Scientist: This site on FlgA, a flagellar biosynthesis protein from Micromonospora, mixes greasy side chains with polar groups across a helix, strands and loops. How can a nanobody cover the former without leaving the latter short of hydrogen bonds?

Target sequence: MTGPAADAGQEDAPGAERDAVPPLPAGTVGVPVRLAEPAALAVLRPGLRVDLLVAPAGGRPGETSLLAGRALVLDVVGAGATDGSGAVYLALRPDQAQRVVGQPDGSRFAVVVRE

Starting nanobody, numbered sequentially along the chain: QVQLVESGGGLVQAGGSLRLSCAASGNISSKYVVGWYRQTPGSQRELVATILVNSDGNAGNTNYVDSVKGRFTISGDNAKNTVYLQMSSLKPEDTAVYYCNLLQVNRAKFEPYLYWGQGTQVTVSS

Predicted complex (target, then binder):
């Protein structure tokens, strides 16, 4: 079943739960976030710390705010997808998770790698 | 699907107390986040308090905005799928419509499940 997918990467196991997803830190939840620039997923790996930024829908150009600082990357899903379906899973505190999900539809998210 | 029903709002004198409830029903996951928000006319809805609830009955990490710390307490009753906001030392500035939401996160999907209640009015008279 897994035969010829060498070019798709060794980590692209289909169908199963992601057993390799790092443990969630206490008091956090994993939240998938789609990035405004999907190409940014290519530089993300589990274990990195990122700042999560948002430009709210209907906001002024260049207007961004910090939603979560130094959030742990739990997993990256679909980093090579050309249809923009990929997402980064971040460990967020409940208040941070609420700020993400409370954004207006069409808001644009970005991450900045912090070491 | 999940439905949320808020209750416990009303009119209260400054310095008084109210307990809001956010009762959830339907297909609720083992781990979820509840947020309480409030909104006054002409303003954006503001987050007030959050709680992480685990299915093992342990209500976990809580967080409050500074304006309510020490006066409001968020708690959960996992047996009833209900989250409470105990509001004490109420001030006229706390007057607002209060909403709860519930966020379920499934690691197998990249879209969160988010549900909102209808809101309950809290009015604090001076």
């Amino acid at each position: 079943m897994t035969g010829p997918a060498a070019d798709a990467g060794q980590e692209d196991a289909p169908g199963a739960e992601r057993d390799a997803v790092p443990p969630l830190p206490a008091g956090t939840v994993g939240v998938p976030v789609r990035l405004a620039e999907p190409a940014a997923l290519a530089v993300l790996r589990p274990g990195l710390r990122v700042d999560l930024l948002v430009a709210p829908a209907g906001g002024r150009p260049g207007e961004t705010s910090l939603l979560a600082g130094r959030a742990l990357v739990l997993d990256v899903v679909g980093a090579g997808a050309t249809d923009g379906s990929g997402a980064v899973y971040l460990a967020l505190r409940p208040d941070q998770a609420q700020r993400v999900v409370g954004q207006p539809d069409g808001s644009r998210f970005a991450v900045v790698v912090r070491e | 699907q999940v439905q949320l029903v808020e209750s416990g709002g009303g009119l209260v004198q400054a310095g008084g107390s109210l307990r809001l409830s956010c009762a959830a029903s339907g297909n609720i996951s083992s781990k979820y986040v509840v947020g309480w928000y409030r909104q006054t006319p002409g303003s954006q809805r503001e987050l007030v308090a959050t709680i992480l609830v685990n299915s093992d009955g342990n209500a976990g990490n809580t967080n409050y905005v500074d304006s309510v710390k020490g006066r409001f307490t968020i708690s959960g009753d996992n047996a009833k799928n209900t989250v409470y906001l105990q509001m004490s030392s109420l001030k006229p500035e706390d007057t607002a419509v209060y909403y709860c939401n519930l966020l379920q996160v499934n690691r197998a999907k990249f879209e969160p499940y988010l549900y909102w209640g209808q809101g309950t009015q809290v009015t604090v008279s001076s």

Colleague: We can take it mutant by mutant, comparing each with the baseline, the best design up to then. All structures and outcomes here are computed, and none is measured in an assay.

Scientist: What does p.Leu52Asn+p.Asn106His do?

Colleague: Predicted binding is much weaker, with no reliable pose. The binder's Leu52, in CDR2, rests against target Gly27 and Pro94, while Asn106 in CDR3 only grazes target Tyr89. Losing nonpolar cover may hurt, but the swaps can't be separated.

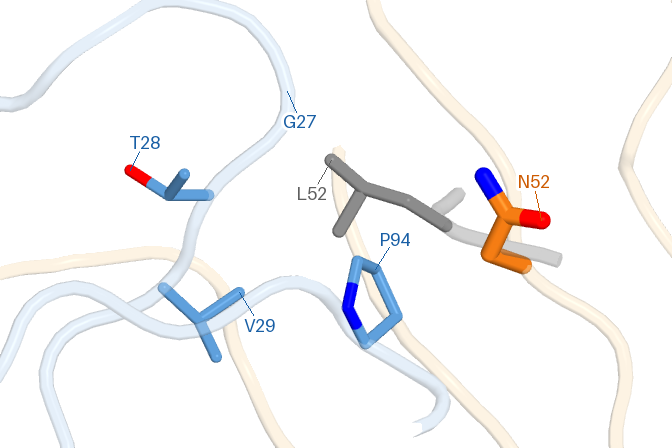
The p.Leu52Asn swap near target Gly27 and Pro94, with the old side chain gray, the new one orange and target residues blue. In every panel, a dashed line is a polar contact in that particular model; only those that persist from model to model count as bonds in the text.

Scientist: And p.Phe110Asn, in CDR3?

Colleague: It is predicted to be very damaging. Phe110 lightly brushes target Pro32, Ala87 and Tyr89, among others, and the mutant has no dependable placement. Such faint contacts hardly explain that; perhaps the ring supports the loop's shape.

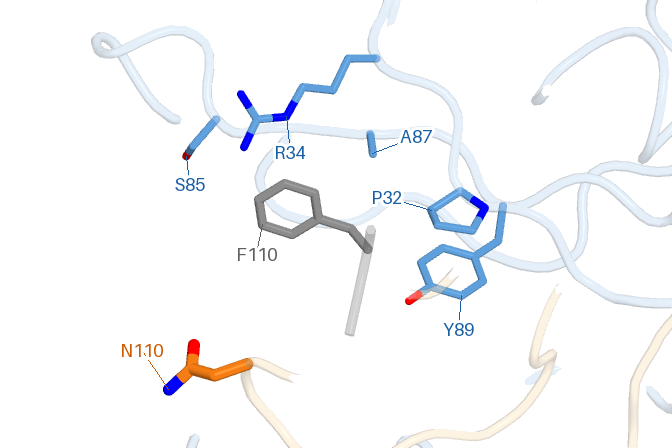
The p.Phe110Asn swap on the baseline pose, near target Pro32, Ala87 and Tyr89.

Scientist: How about p.Val33Phe+p.Leu103Val?

Colleague: That comes out far behind in the prediction, its pose uncertain. Val33 in CDR1 nestles against target Val29, Pro94 and Gln98, and Leu103 in CDR3 meets target Ala97 and Val101. Phenylalanine could crowd its site, or valine fall short.

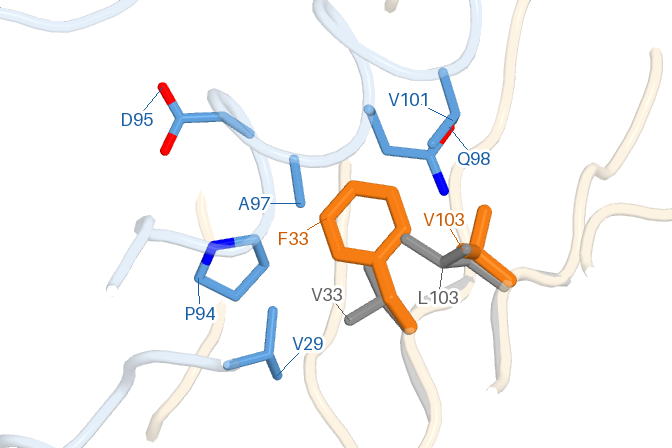
The p.Val33Phe+p.Leu103Val swaps on the baseline pose, near target Val29, Pro94, Ala97 and Val101.

Scientist: What happens with p.Arg107Val?

Colleague: It is a much poorer predicted binder and doesn't dock convincingly. Arg107 in CDR3 lies against target Val21, and its backbone hydrogen-bonds to target Tyr89. Valine keeps the backbone groups, so the loss may reflect arginine's reach or charge.

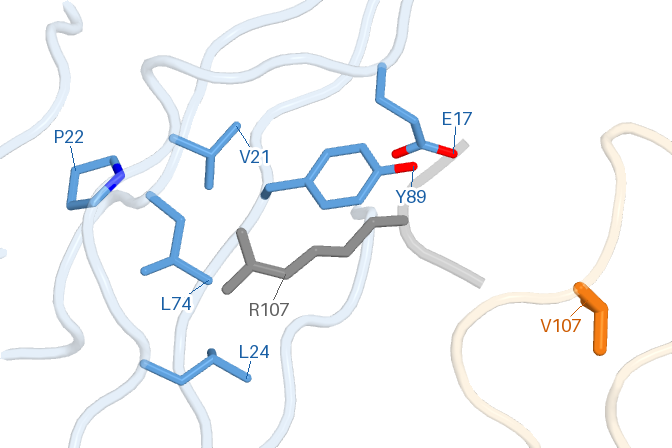
The p.Arg107Val swap on the baseline pose, near target Val21 and Tyr89.

Scientist: And p.Lys109Tyr, just along the loop?

Colleague: Predicted binding falls sharply, leaving no trustworthy pose. Lys109 hydrogen-bonds to target Tyr89 through its backbone, which tyrosine could also do, so the contacts don't explain this.

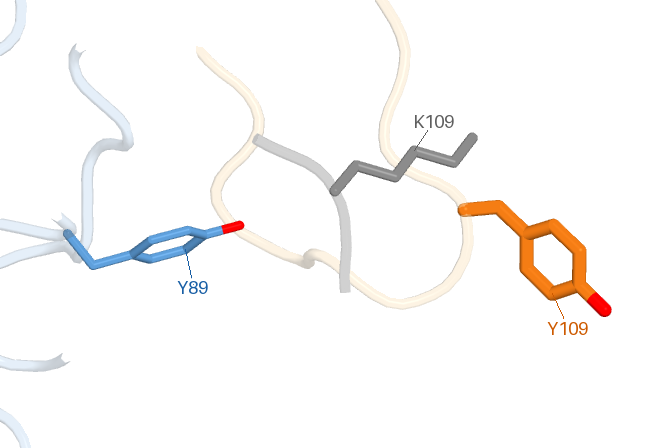
The p.Lys109Tyr swap on the baseline pose, near target Tyr89.

Scientist: What about p.Val33Ala?

Colleague: It is predicted to be highly damaging, with the placement unresolved. Alanine lacks the branches that touch target Val29, Pro94 and Gln98, and probably leaves a gap between them.

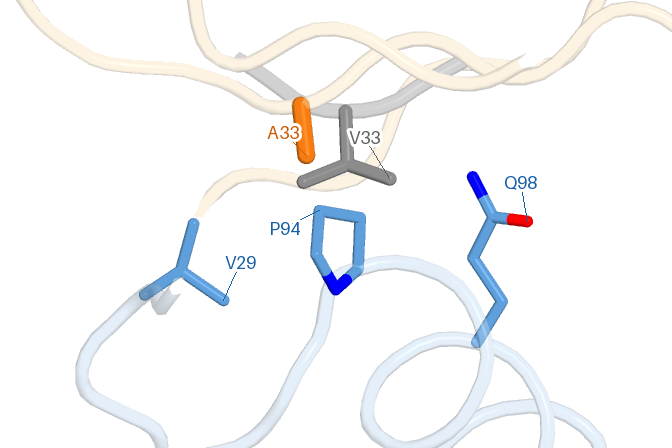
The p.Val33Ala swap near target Val29, Pro94 and Gln98.

Scientist: How does p.Leu52Ile fare?

Colleague: Far behind in the prediction, without a credible pose. Isoleucine is as greasy as leucine but branches nearer the backbone, suggesting that shape matters against target Gly27 and Pro94.

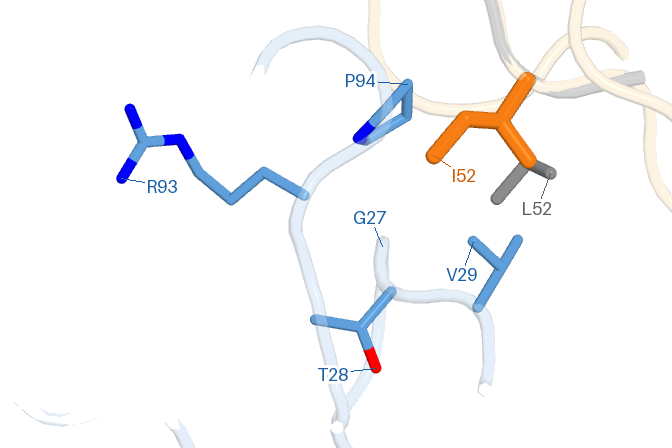
The p.Leu52Ile swap on the baseline pose, near target Gly27 and Pro94.

Scientist: What does p.Val105Thr give?

Colleague: A better predicted binder, which becomes the baseline. Valine in CDR3 simply touches target Gly30; threonine, similar in shape but bearing a hydroxyl, hydrogen-bonds to that strand residue's backbone. This may outweigh losing binder Leu103's contact with target Ala97 and binder Lys109's bond to target Tyr89.

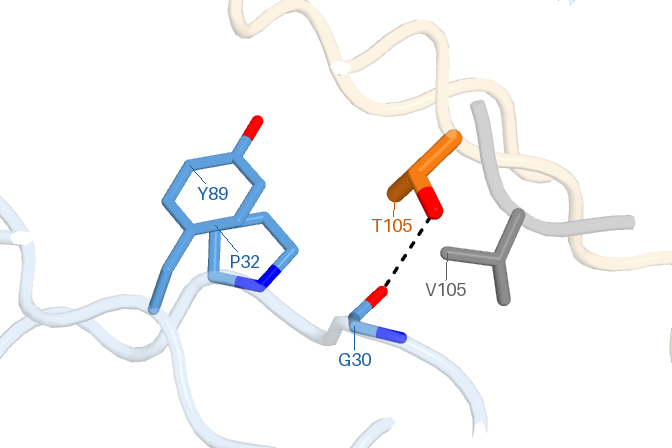
The p.Val105Thr swap near target Gly30, Pro32 and Tyr89.

Scientist: And p.Asn101Ser+p.Phe110Tyr?

Colleague: Predicted binding is weaker, so the baseline stays. Serine in CDR3 retains asparagine's hydrogen bond to target Gln98, and tyrosine leans on target Val77 as phenylalanine now does. Binder Val33 even gains a backbone bond to Gln98, and Leu103 regains target Ala97. The contacts leave the decline unexplained.

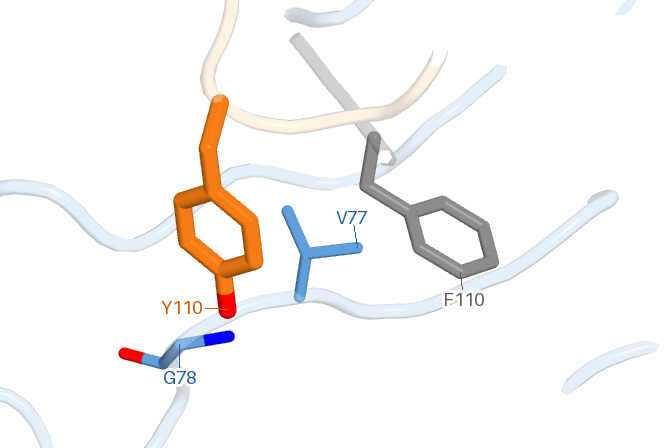
The p.Phe110Tyr swap near target Val77 and Gly78, with the old binder laid onto the new pose.

Scientist: How about p.Leu114Asn?

Colleague: It is predicted to be advantageous and is carried forward. Both side chains touch target Val101 from CDR3. Meanwhile binder Tyr37 and Asn101 settle against target Gln98, and Leu103 recovers target Ala97. Perhaps asparagine lets its neighbours sit closer to the helix.

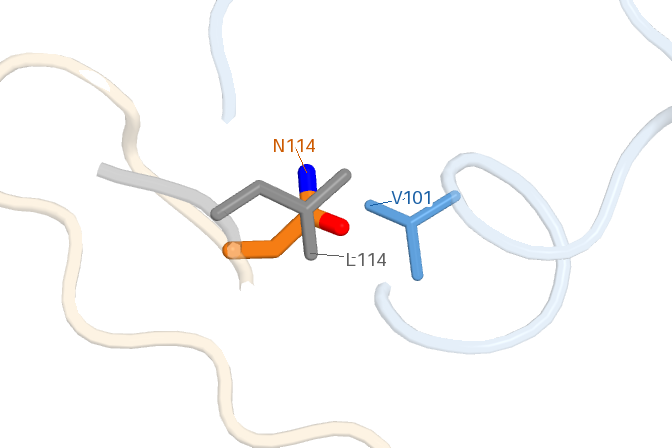
The p.Leu114Asn swap near target Val101.

Scientist: What happens with p.Arg107His?

Colleague: Predicted binding is much weaker, and the docking is uncertain. In this baseline, arginine touches target Val21 and hydrogen-bonds to the backbone of target Pro22. Histidine, shorter and mostly neutral, probably can't reach that loop in the same way.

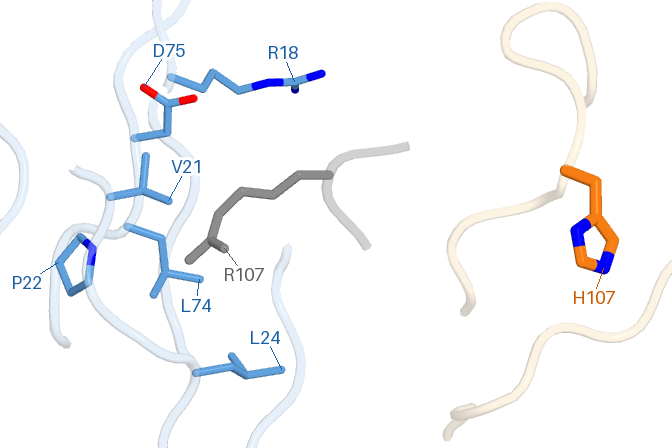
The p.Arg107His swap on the baseline pose, near target Val21 and Pro22.

Scientist: And p.Val33Lys+p.Asn114Lys?

Colleague: The pair is predicted to be severely damaging, and no clear pose emerges. It puts long, charged side chains where valine meets target Val29, Pro94 and Gln98 and asparagine meets target Val101. Burying either charge could be costly.

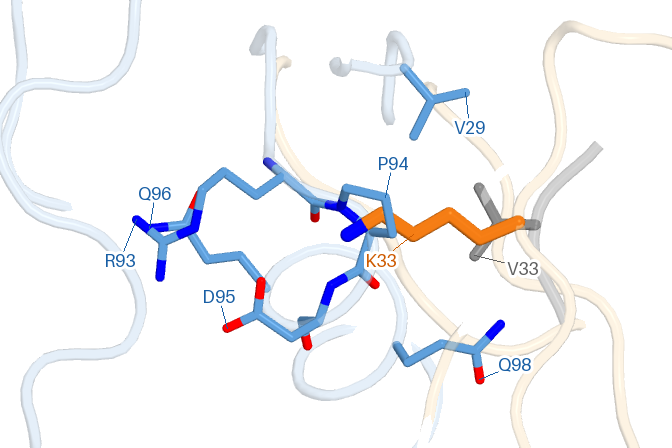
The p.Val33Lys swap on the baseline pose, near target Val29, Pro94 and Gln98.

Scientist: What about p.Gly35Gln+p.Asn114Phe?

Colleague: That is a far poorer predicted binder, with no settled placement. Gly35 in CDR1 just skims target Gln98, and Asn114 adjoins target Val101. Both swaps add bulk by the helix, so either might obstruct it.

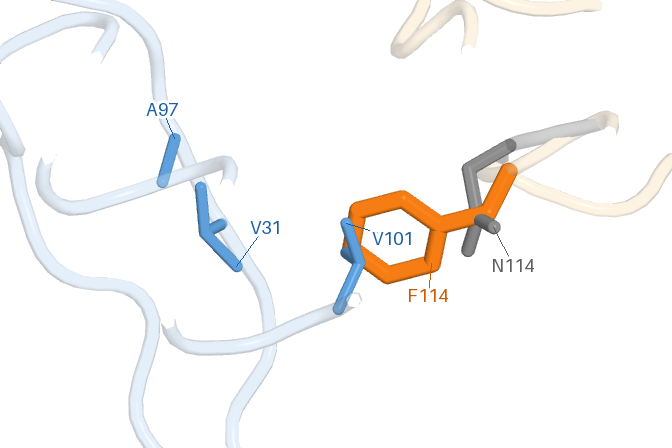
The p.Asn114Phe swap on the baseline pose, near target Val31, Ala97 and Val101.

Scientist: How does p.Thr50Lys fare?

Colleague: It comes out far behind in the prediction and lacks a reliable pose. Thr50 in CDR2 sits against target Pro94, Asp95 and Gln98. Lysine might seem a partner for the aspartate, but is probably too long for this space.

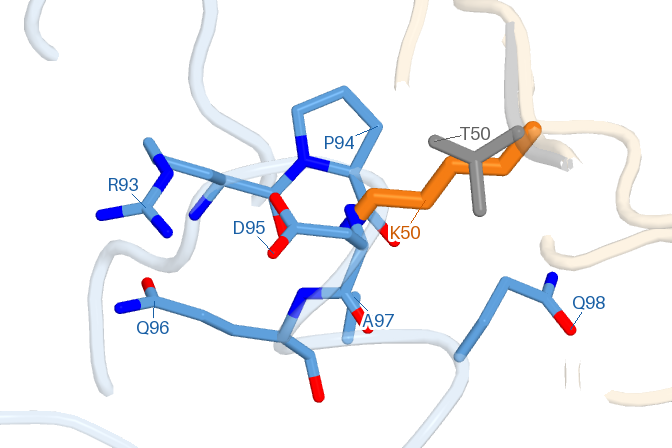
The p.Thr50Lys swap on the baseline pose, near target Pro94, Asp95 and Gln98.

Scientist: And p.Arg107Thr?

Colleague: Predicted binding is weaker. Arginine's contacts with target Val21 and Pro22 vanish, threonine only grazes target Tyr89, and the pose moves. The decline is milder than with valine or histidine, but again points to lost reach or charge.

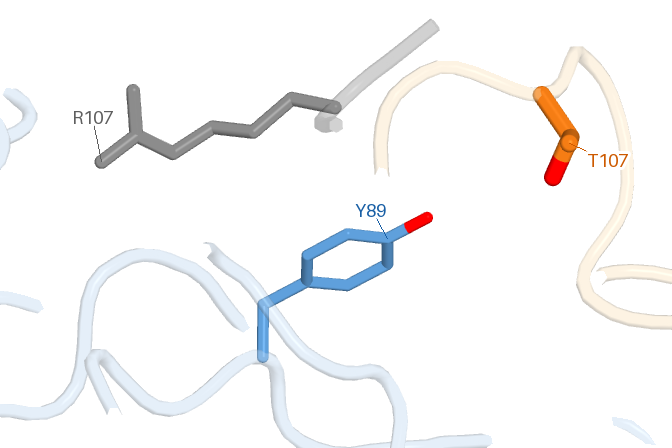
The p.Arg107Thr swap near target Tyr89, with the old binder laid onto the new pose.

Scientist: What does p.Lys31Thr+p.Asn106Asp do?

Colleague: It comes out ahead in the prediction and becomes the baseline. Lys31 in CDR1 hydrogen-bonds to the backbone of target Thr28, whereas threonine makes no lasting contact. Aspartate, like asparagine, merely brushes target Tyr89. These contacts don't account for the gain, and neither swap can be credited alone.

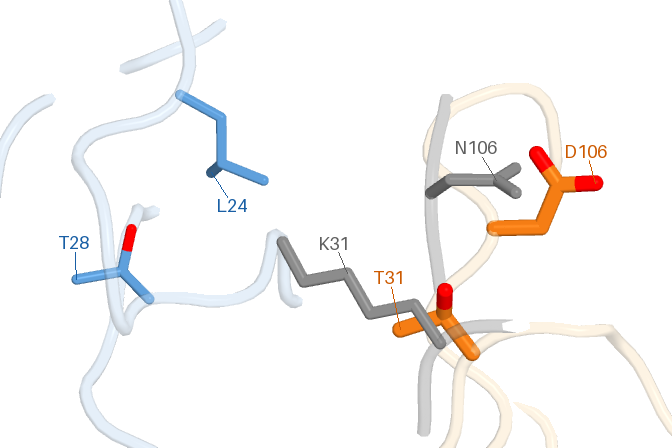
The p.Lys31Thr+p.Asn106Asp swaps near target Leu24 and Thr28.

Scientist: Which design is best overall?

Colleague: The one carrying p.Lys31Thr+p.Val105Thr+p.Asn106Asp+p.Leu114Asn. Its predicted binding is much stronger than the start's, with a confidently modelled interface.

Final sequence: QVQLVESGGGLVQAGGSLRLSCAASGNISSTYVVGWYRQTPGSQRELVATILVNSDGNAGNTNYVDSVKGRFTISGDNAKNTVYLQMSSLKPEDTAVYYCNLLQTDRAKFEPYNYWGQGTQVTVSS

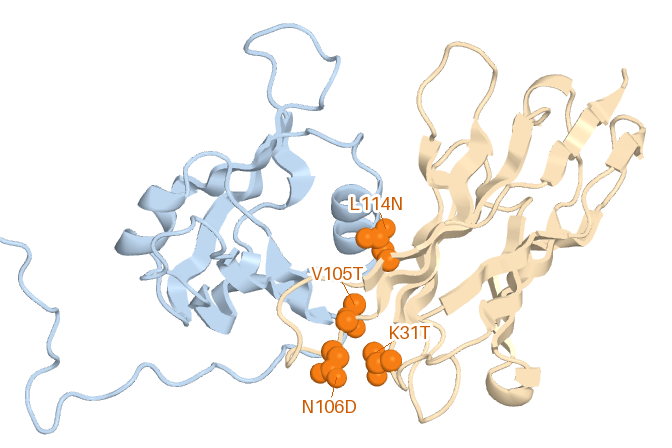
The whole final complex, with the target pale blue, the binder pale orange and the changed side chains as orange spheres.

Scientist: So what does this target want from a binder?

Colleague: The predictions favor a close fit around the target's helix. Its Gln98 takes hydrogen bonds from binder Tyr37, Asn101 and the Val33 backbone. Compact Val33 and Thr50, with nonpolar Leu52 and Leu103, cover the surface from target Pro94 to Val101, where binder position 114 does better with asparagine than leucine.

Along the strands and loops, they favor long Arg107 against target Val21 and Leu74, aromatic Phe110 against target Val77 and Ala87, and backbone bonds from Arg107 and Lys109 to target Tyr89. Threonine suits position 105, although it ends up against target Val29 without its Gly30 bond. Thr31 and Asp106 are supported only as a pair.

The predictions argue against shrinking binder Val33, Arg107 or Phe110, rebranching Leu52, or putting tyrosine at 109 or lysine at 50. Added bulk or charge elsewhere beside the helix also looks risky, though that evidence comes from paired swaps.